Biochemist: The target is L-rhamnose mutarotase from Shouchella clausii, and the site is a helical stretch and the acidic loop that follows it. The binder is an antibody Fv.

Target: MIRKATVMKVYKDKYDDYKQRHDKLWPEMAEMLKAHGVHHYSIFLLEETGQLFAYLLVEDEDSFSEVAKTEICQKWWAYMAPLMETNDDLSPVSHDLKEVFYLA

Starting design: VH: EVQLVQSGAEVKKPGSSVKVSCKASGGTYIDLAASWVRQAPGQGLEWMGVIRLIDGITDYAQKFQGRVTITADESTSTAYMELSSLRSEDTAVYYCARLVFVPGKLSVTYWGQGTLVTVSS VL: NFMLTQPHSVSESPGKTVTISCTRSSGSITSNFVQWYQQRPGSAPTTVIYRNDLRPSGVPDRFSGSIDSSSNSASLTISGLKTEDEADYYCQSYDSSLRARVFGGGTKLTVL

Here is the predicted structure of the unmutated complex.
Amino acid sequence: MIRKATVMKVYKDKYDDYKQRHDKLWPEMAEMLKAHGVHHYSIFLLEETGQLFAYLLVEDEDSFSEVAKTEICQKWWAYMAPLMETNDDLSPVSHDLKEVFYLA
Amino acid sequence: EVQLVQSGAEVKKPGSSVKVSCKASGGTYIDLAASWVRQAPGQGLEWMGVIRLIDGITDYAQKFQGRVTITADESTSTAYMELSSLRSEDTAVYYCARLVFVPGKLSVTYWGQGTLVTVSS
Amino acid sequence: NFMLTQPHSVSESPGKTVTISCTRSSGSITSNFVQWYQQRPGSAPTTVIYRNDLRPSGVPDRFSGSIDSSSNSASLTISGLKTEDEADYYCQSYDSSLRARVFGGGTKLTVL
């Protein structure tokens, strides 16, 4: 599996709401992620900056690239958009992180 | 393919308001957001604001804050822009620009034909 | 907030290739996606590139978009120029902190 890490940003006054919405992740969204080969998806908040560090395993990059083309992903992004920095298409502003160390 | 049709041209007096409509139709799509962009004669494109159609949240350009109201009617797939306290410098073509998702593709912006608003005494 | 700067005009002969630049004044061009719009005289804009380099259905593959992080710019490249490509072209990005779309000043393309 491929290890992926990204950084996003949540607004300072929205930390609790961000967590609460993820605690109640829509079942259809969870099912879609699993169907596209996503595993071990964790998101960590750096409270000083609002940075959200996501870590996940993906089975296949091509399947993962199709996540954004699903109706449920678009609805989830629109739902989360008030809490965080987004592109104008409501996708999260996201930067891929380079892996610099791995210990199995 | 989605098509956007806007209401017709208007001539307004200074100090009045104008409300422009933008109806979406055609094809299978999800309408995510409706932006309004204006273009004064011989000038470039100027963003005015947006309404997010899933939750009705609006954001306005600072220049228009307090004068612009953007709304939507889900039952008719129609977005509206109302600009109050009109001045001669508000003479422009007003475009709706709607962010549309088609399942299996990514979201793209579609444009209405434009509505000329002329403000003169 | 940032500005997007485009050349005022460019010209080139039919069959040739033109590149229109879009330079971001502050912050990184890679912070948000860049869109490109074509506006023919007397007509509404249409999207020719979105998300930096994707084409909507119906846009010919001779239109391409690119990002150059070293010059902090986006580019629209049109190959095999046709007279129907004569139009104004606008780049657009997004300021996520202000939640606002930012347009470039526009470039008039003349096909001689």

How do they meet?

Structural biologist: Structures and outcomes here all come from a model, with nothing measured. H: and L: mark the antibody's heavy and light chains, each numbered sequentially, and target residues have no prefix. The heavy chain covers the target from A68 to A78, while the light chain gathers around N87, D88 and D89. Each step is compared with the baseline, the best design so far.

Biochemist: What comes of H:I57->A, L:F33->Y and L:Y94->S?

Structural biologist: H:I57 has no stable contact, L:F33 in CDR-L1 rests against N87, and L:Y94 in CDR-L3 covers N87 and D88. The result is a predicted gain and becomes the baseline. L:Y33 adds a backbone hydrogen bond with N87 and reaches D89, L:S94 hydrogen-bonds to D88, and H:A57 grazes P82. The new bonds plausibly suit this polar loop, though no substitution can be credited alone.

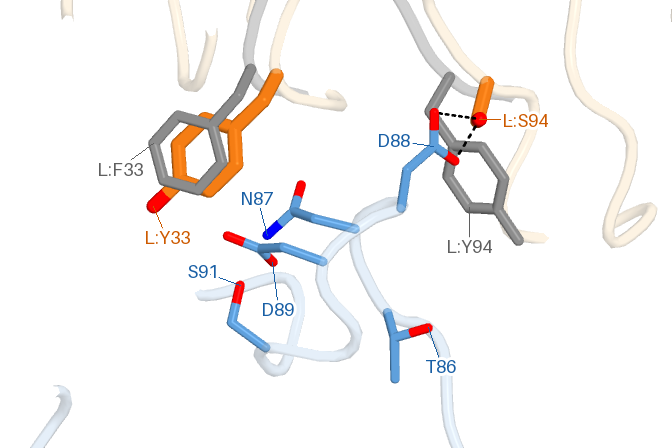
L:F33->Y and L:Y94->S beside N87, D88 and D89, with old side chains gray, new ones orange and target residues blue. The close-ups each come from a single predicted structure, whose polar contacts are dashed; a bond that most other predictions lack is treated as absent in the text.

Biochemist: And H:L99->S, L:R51->H and L:R99->V?

Structural biologist: H:L99 in CDR-H3 lies against D89 and L90, L:R51 in CDR-L2 forms a salt bridge with D89, and L:R99 in CDR-L3 hydrogen-bonds to Y11 and the A81 backbone. This scores far below the baseline. The pose shifts, H:S99 meets D88, L:H51 only skims the loop, and L:V99 has no lasting partner. Losing the arginines' reach and charge, along with leucine's bulk, is a likely cause.

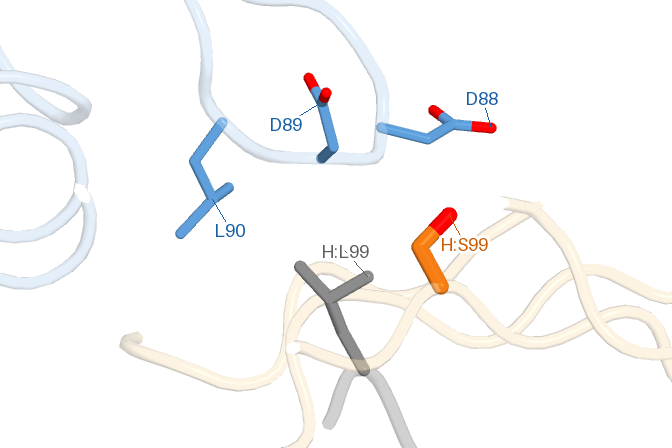
H:L99->S with D88, D89 and L90.

Biochemist: What about L:Y33->S with L:S97->I?

Structural biologist: L:Y33 holds N87 and D89, while L:S97 brushes Y11 and E85. By the model, the variant is less likely to bind. Neither new residue keeps a steady contact, and the antibody moves. Serine is probably too short to replace the ring.

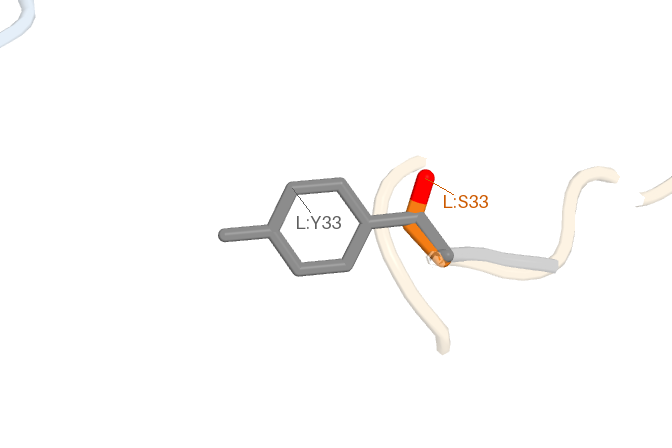
L:Y33->S, with the old binder laid onto the new pose and no target residue close enough to draw.

Biochemist: How do H:I54->F, L:S93->R and L:R99->I fare?

Structural biologist: H:I54 in CDR-H2 sits on A78 and Y79 in the helix, L:S93 grazes D88, and L:R99 bonds to Y11 and A81. The predicted loss is large. No reliable pose emerges, so contacts cannot explain it.

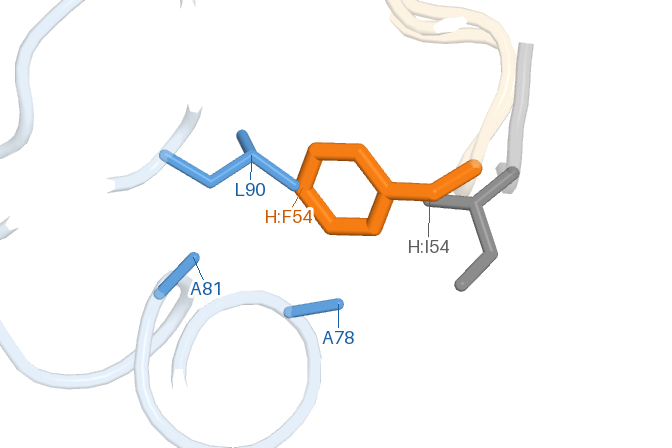
H:I54->F near A78, A81 and L90, with the old binder laid onto the new pose.

Biochemist: And L:Y33->F with L:S94->R?

Structural biologist: L:Y33 contacts N87 and D89, and L:S94 bonds to D88. The predicted effect is negative. L:R94 forms a salt bridge with D88, but L:F33 keeps only its packing against N87, and L:Q35 loses a hydrogen bond to D88. An added charge pair apparently need not repay a disturbed network.

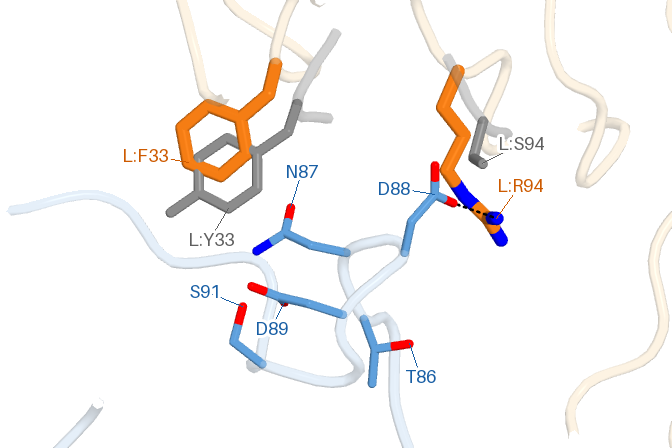
L:Y33->F and L:S94->R beside N87, D88 and D89.

Biochemist: What happens with H:F101->H and H:K105->Q?

Structural biologist: In CDR-H3, H:F101 spreads over K69, T70, E71 and Q74, while H:K105 hardly reaches K69. The pair scores below the baseline. H:Q105 stays peripheral, H:H101 retains only K69 and Q74, and the pose shifts. A smaller, more polar ring may cover this patch less well.

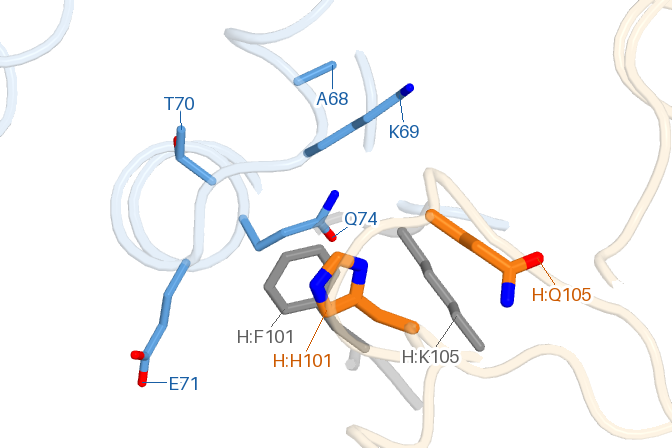
H:F101->H and H:K105->Q with K69, T70, E71 and Q74.

Biochemist: And H:I30->H with H:G104->Q?

Structural biologist: H:I30 in CDR-H1 touches E71, and H:G104 bonds to K69, backbone to backbone. The prediction is essentially unchanged, so the baseline stays. H:H30 adds a hydrogen bond to E71, and H:Q104 keeps the backbone bond, which needs no particular side chain. Light-chain bonds lost at N87 and D88 may offset the addition.

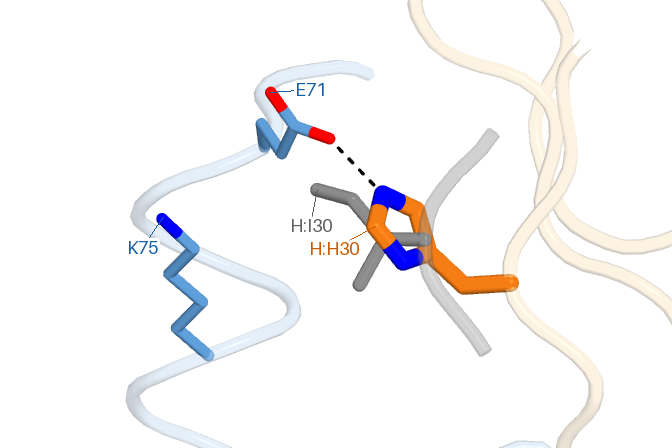
H:I30->H beside E71 and K75.

Biochemist: What about H:K105->Y and H:S107->Y?

Structural biologist: Both make only glancing contact in the baseline, H:K105 with K69 and H:S107 with Q74 and D89. The model finds this design much less likely to bind and cannot place it with confidence. There may be too little room for the rings, but that is conjecture.

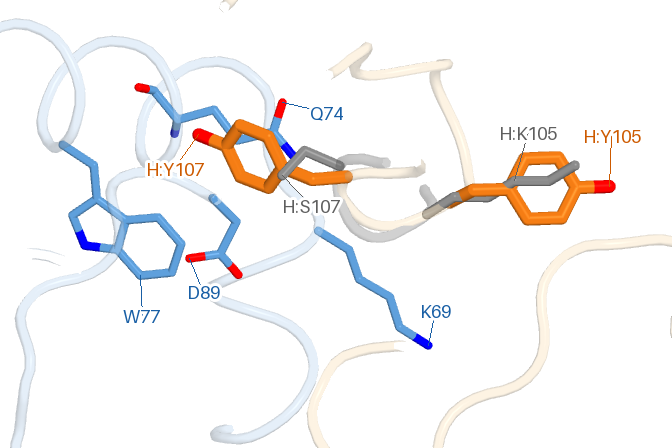
H:S107->Y and H:K105->Y with K69, Q74, W77 and D89.

Biochemist: And H:F101->Y with L:S97->K?

Structural biologist: H:F101 covers K69 through E71 and Q74, and L:S97 lightly touches Y11 and E85. This scores above the baseline, and both substitutions carry forward. H:Y101 keeps the ring contacts and adds hydrogen bonds to the K69 and E71 backbone, while L:K97 just reaches E85. The hydroxyl may help, as may a positive charge near an acidic loop; this step cannot separate them.

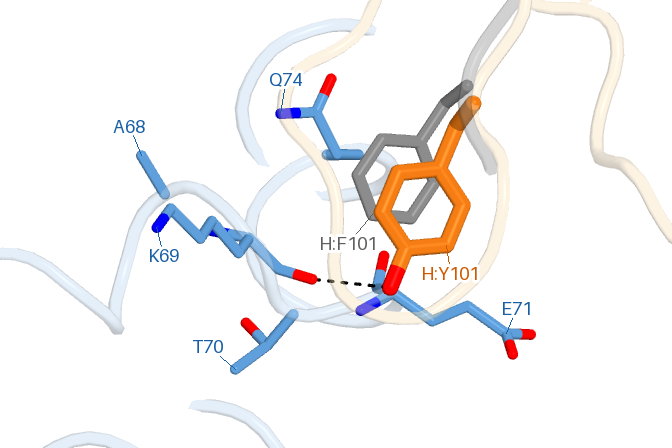
H:F101->Y with K69, T70, E71 and Q74.

Biochemist: What do L:Q92->K and L:S96->H do?

Structural biologist: In CDR-L3, L:Q92 hydrogen-bonds to D88, while L:S96 bonds to E85 and has a backbone bond with Y11. The predicted effect is strongly negative. L:K92 makes a salt bridge with D88, and L:H96 keeps E85 and meets V93, but its Y11 bond disappears. L:K97 also ends up near the target's K9, so repulsion may compound that loss.

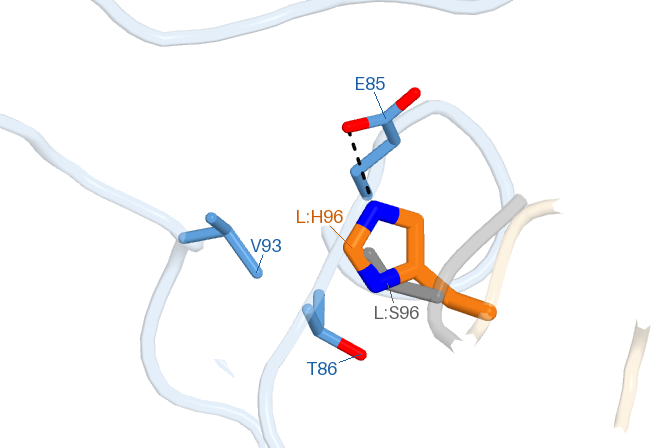
L:S96->H beside E85, T86 and V93.

Biochemist: And H:L99->F with L:S96->W?

Structural biologist: H:L99 rests on D89 and L90, and L:S96 links Y11 and E85. Together they give a large predicted loss. In a shifted pose, H:F99 meets D88, while L:W96 bonds to N87 and touches V93. Both abandon their old partners, suggesting that the rings do not fit the original arrangement.

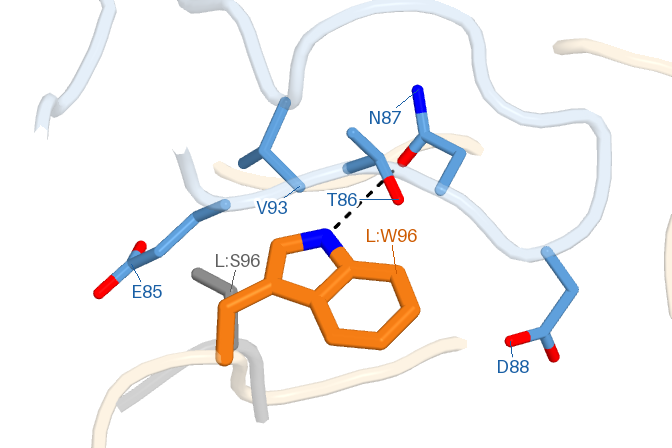
L:S96->W near E85, N87 and V93, with the old binder laid onto the new pose.

Biochemist: How about H:Y101->F and L:Y33->F?

Structural biologist: H:Y101 bonds to the K69 and E71 backbone, and L:Y33 engages N87 and D89. Removing both hydroxyls makes binding less likely, by the model. H:F101 keeps its packing without those bonds, and L:F33 merely leans on N87. The lost polar contacts probably matter in combination.

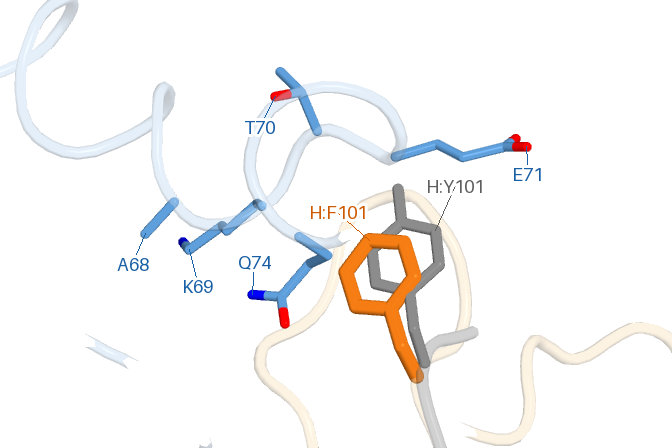
H:Y101->F with K69, T70, E71 and Q74.

Biochemist: And H:G104->Y with L:R99->W?

Structural biologist: H:G104 has its backbone bond with K69, and L:R99 lies against Y11 and bonds to it. The variant scores far below the baseline, with no trustworthy pose to explain why. Every replacement of L:R99 so far accompanies a large predicted loss, which implicates it without isolating it.

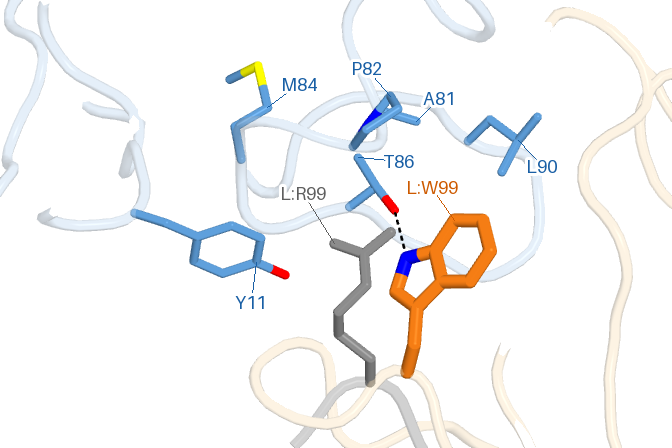
L:R99->W among Y11, A81, P82 and M84.

Biochemist: What comes of H:R52->Y and H:D55->T?

Structural biologist: In CDR-H2, H:R52 contacts L90 and H:D55 grazes P82. The predicted effect is positive, making this the baseline. H:Y52 keeps L90, H:T55 settles against Y79 and P82, and H:A57 closes onto P82, though H:G104 loses its K69 bond. This largely nonpolar patch probably prefers uncharged partners, which cost less to bury.

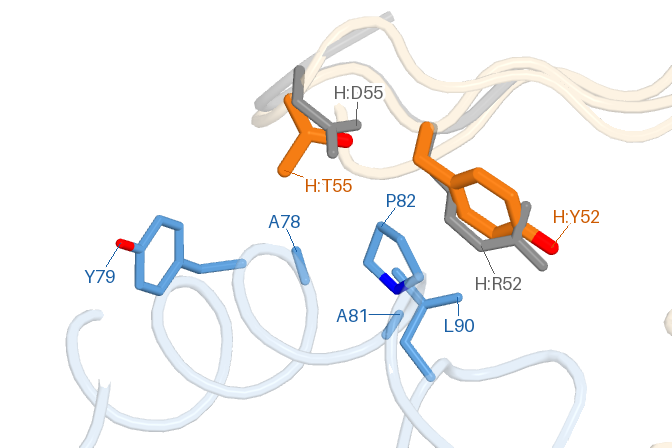
H:R52->Y and H:D55->T with Y79, P82 and L90.

Biochemist: And H:A57->I, H:Y101->F and L:Y33->F?

Structural biologist: H:A57 touches P82, H:Y101 bonds to K69 and E71, and L:Y33 contacts N87 and D89. Restoring these starting residues scores about level, and the baseline stays. H:I57 keeps P82, H:F101 loses its hydrogen bonds, and L:F33 loses D89 but this time retains the N87 backbone bond. H:G104 also regains its K69 bond, so the value of the hydroxyls seems to depend on their surroundings.

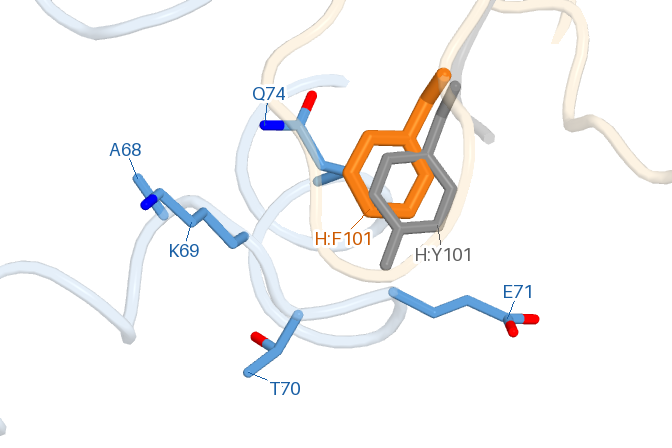
H:Y101->F beside K69, T70, E71 and Q74.

Biochemist: What about H:L106->F, H:S107->P and L:S94->R?

Structural biologist: H:L106 lies on A68 and K69, H:S107 now bonds to Q74, and L:S94 bonds to D88. The predicted effect is neutral, and none is kept. H:F106 touches K69, H:P107 rests against Q74, and L:R94 bonds to T86 while lying along N87 and D88. These contacts appear to balance the bonds lost at Q74, N87 and D88.

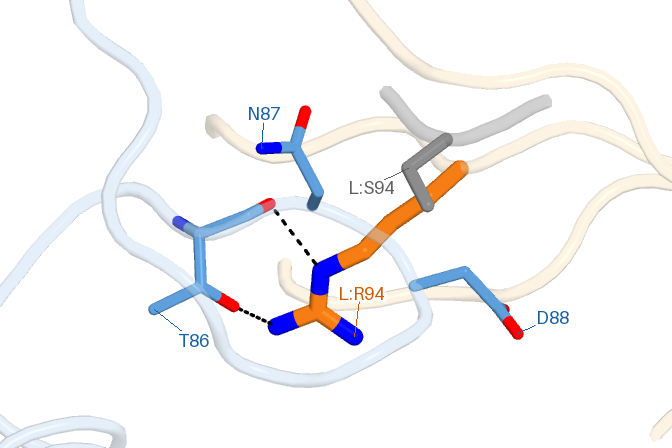
L:S94->R with T86, N87 and D88.

Biochemist: And H:K105->E with L:S96->W?

Structural biologist: H:K105 skims K69, while L:S96 bonds with Y11 and E85. By the model, this is far less likely to bind. H:E105 remains marginal, and L:W96 contacts E85 and bonds to T86, giving up Y11. L:R99 no longer lies against Y11, and L:K97 approaches K9. Bulk at L:96 may displace CDR-L3, though the heavy-chain charge reversal could contribute.

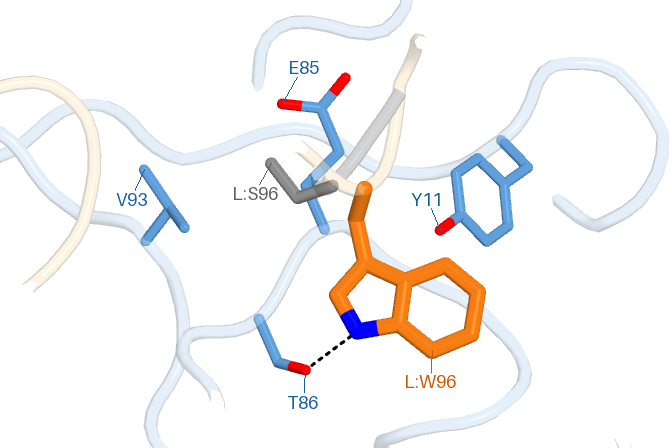
L:S96->W with Y11, E85, T86 and V93.

Biochemist: How do H:Y101->F and H:L106->F fare?

Structural biologist: H:Y101 bonds to the K69 and E71 backbone, and H:L106 covers A68 and K69. There is no clear predicted change, so the baseline stands. Both phenylalanines preserve the packing, although the tyrosine's bonds and the H:S107 bond to Q74 disappear. Covering this surface may matter more than bonding to it.

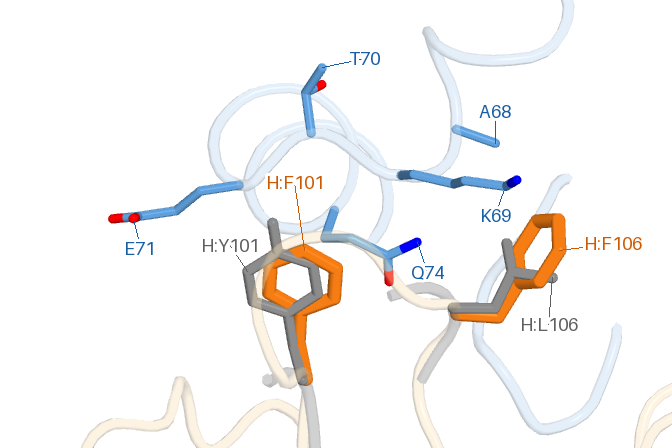
H:Y101->F and H:L106->F with A68, K69, E71 and Q74.

Biochemist: Which design is best overall?

Structural biologist: The one carrying H:R52->Y, H:D55->T, H:I57->A, H:F101->Y, L:F33->Y, L:Y94->S and L:S97->K. It scores far above the start, with a confidently predicted interface.

Final design: VH: EVQLVQSGAEVKKPGSSVKVSCKASGGTYIDLAASWVRQAPGQGLEWMGVIYLITGATDYAQKFQGRVTITADESTSTAYMELSSLRSEDTAVYYCARLVYVPGKLSVTYWGQGTLVTVSS VL: NFMLTQPHSVSESPGKTVTISCTRSSGSITSNYVQWYQQRPGSAPTTVIYRNDLRPSGVPDRFSGSIDSSSNSASLTISGLKTEDEADYYCQSSDSKLRARVFGGGTKLTVL

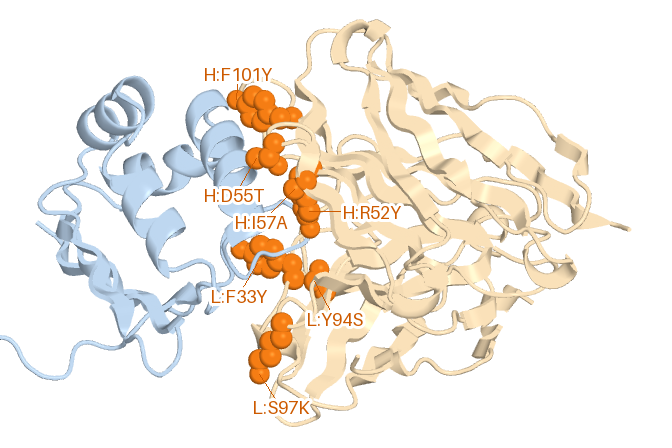
The whole final complex, with the target pale blue, the binder pale orange and side chains that differ from the start as orange spheres.

Biochemist: So what does this target want from a binder?

Structural biologist: Substitutions come in groups, so each preference is an inference. At the acidic loop, the predictions favor hydrogen-bond donors and well-placed positive charges: L:Q35, L:Q92, L:S94 and L:R101 around D88, L:R51 at D89, and an aromatic ring at L:33 against N87. Near Y11, they favor a small serine at L:96 and arginine at L:99.

On the heavy chain, they favor tyrosine or phenylalanine at H:101 over K69 to Q74, leucine at H:99 against D89 and L90, and uncharged CDR-H2 residues facing Y79, P82 and L90. H:30, H:57 and H:106 appear more tolerant.

The predictions argue against enlarging L:S96, replacing L:R99 or H:L99, and shrinking the rings at L:33 or H:101. An extra salt bridge to D88 brings no predicted gain in the designs where neighboring hydrogen bonds give way.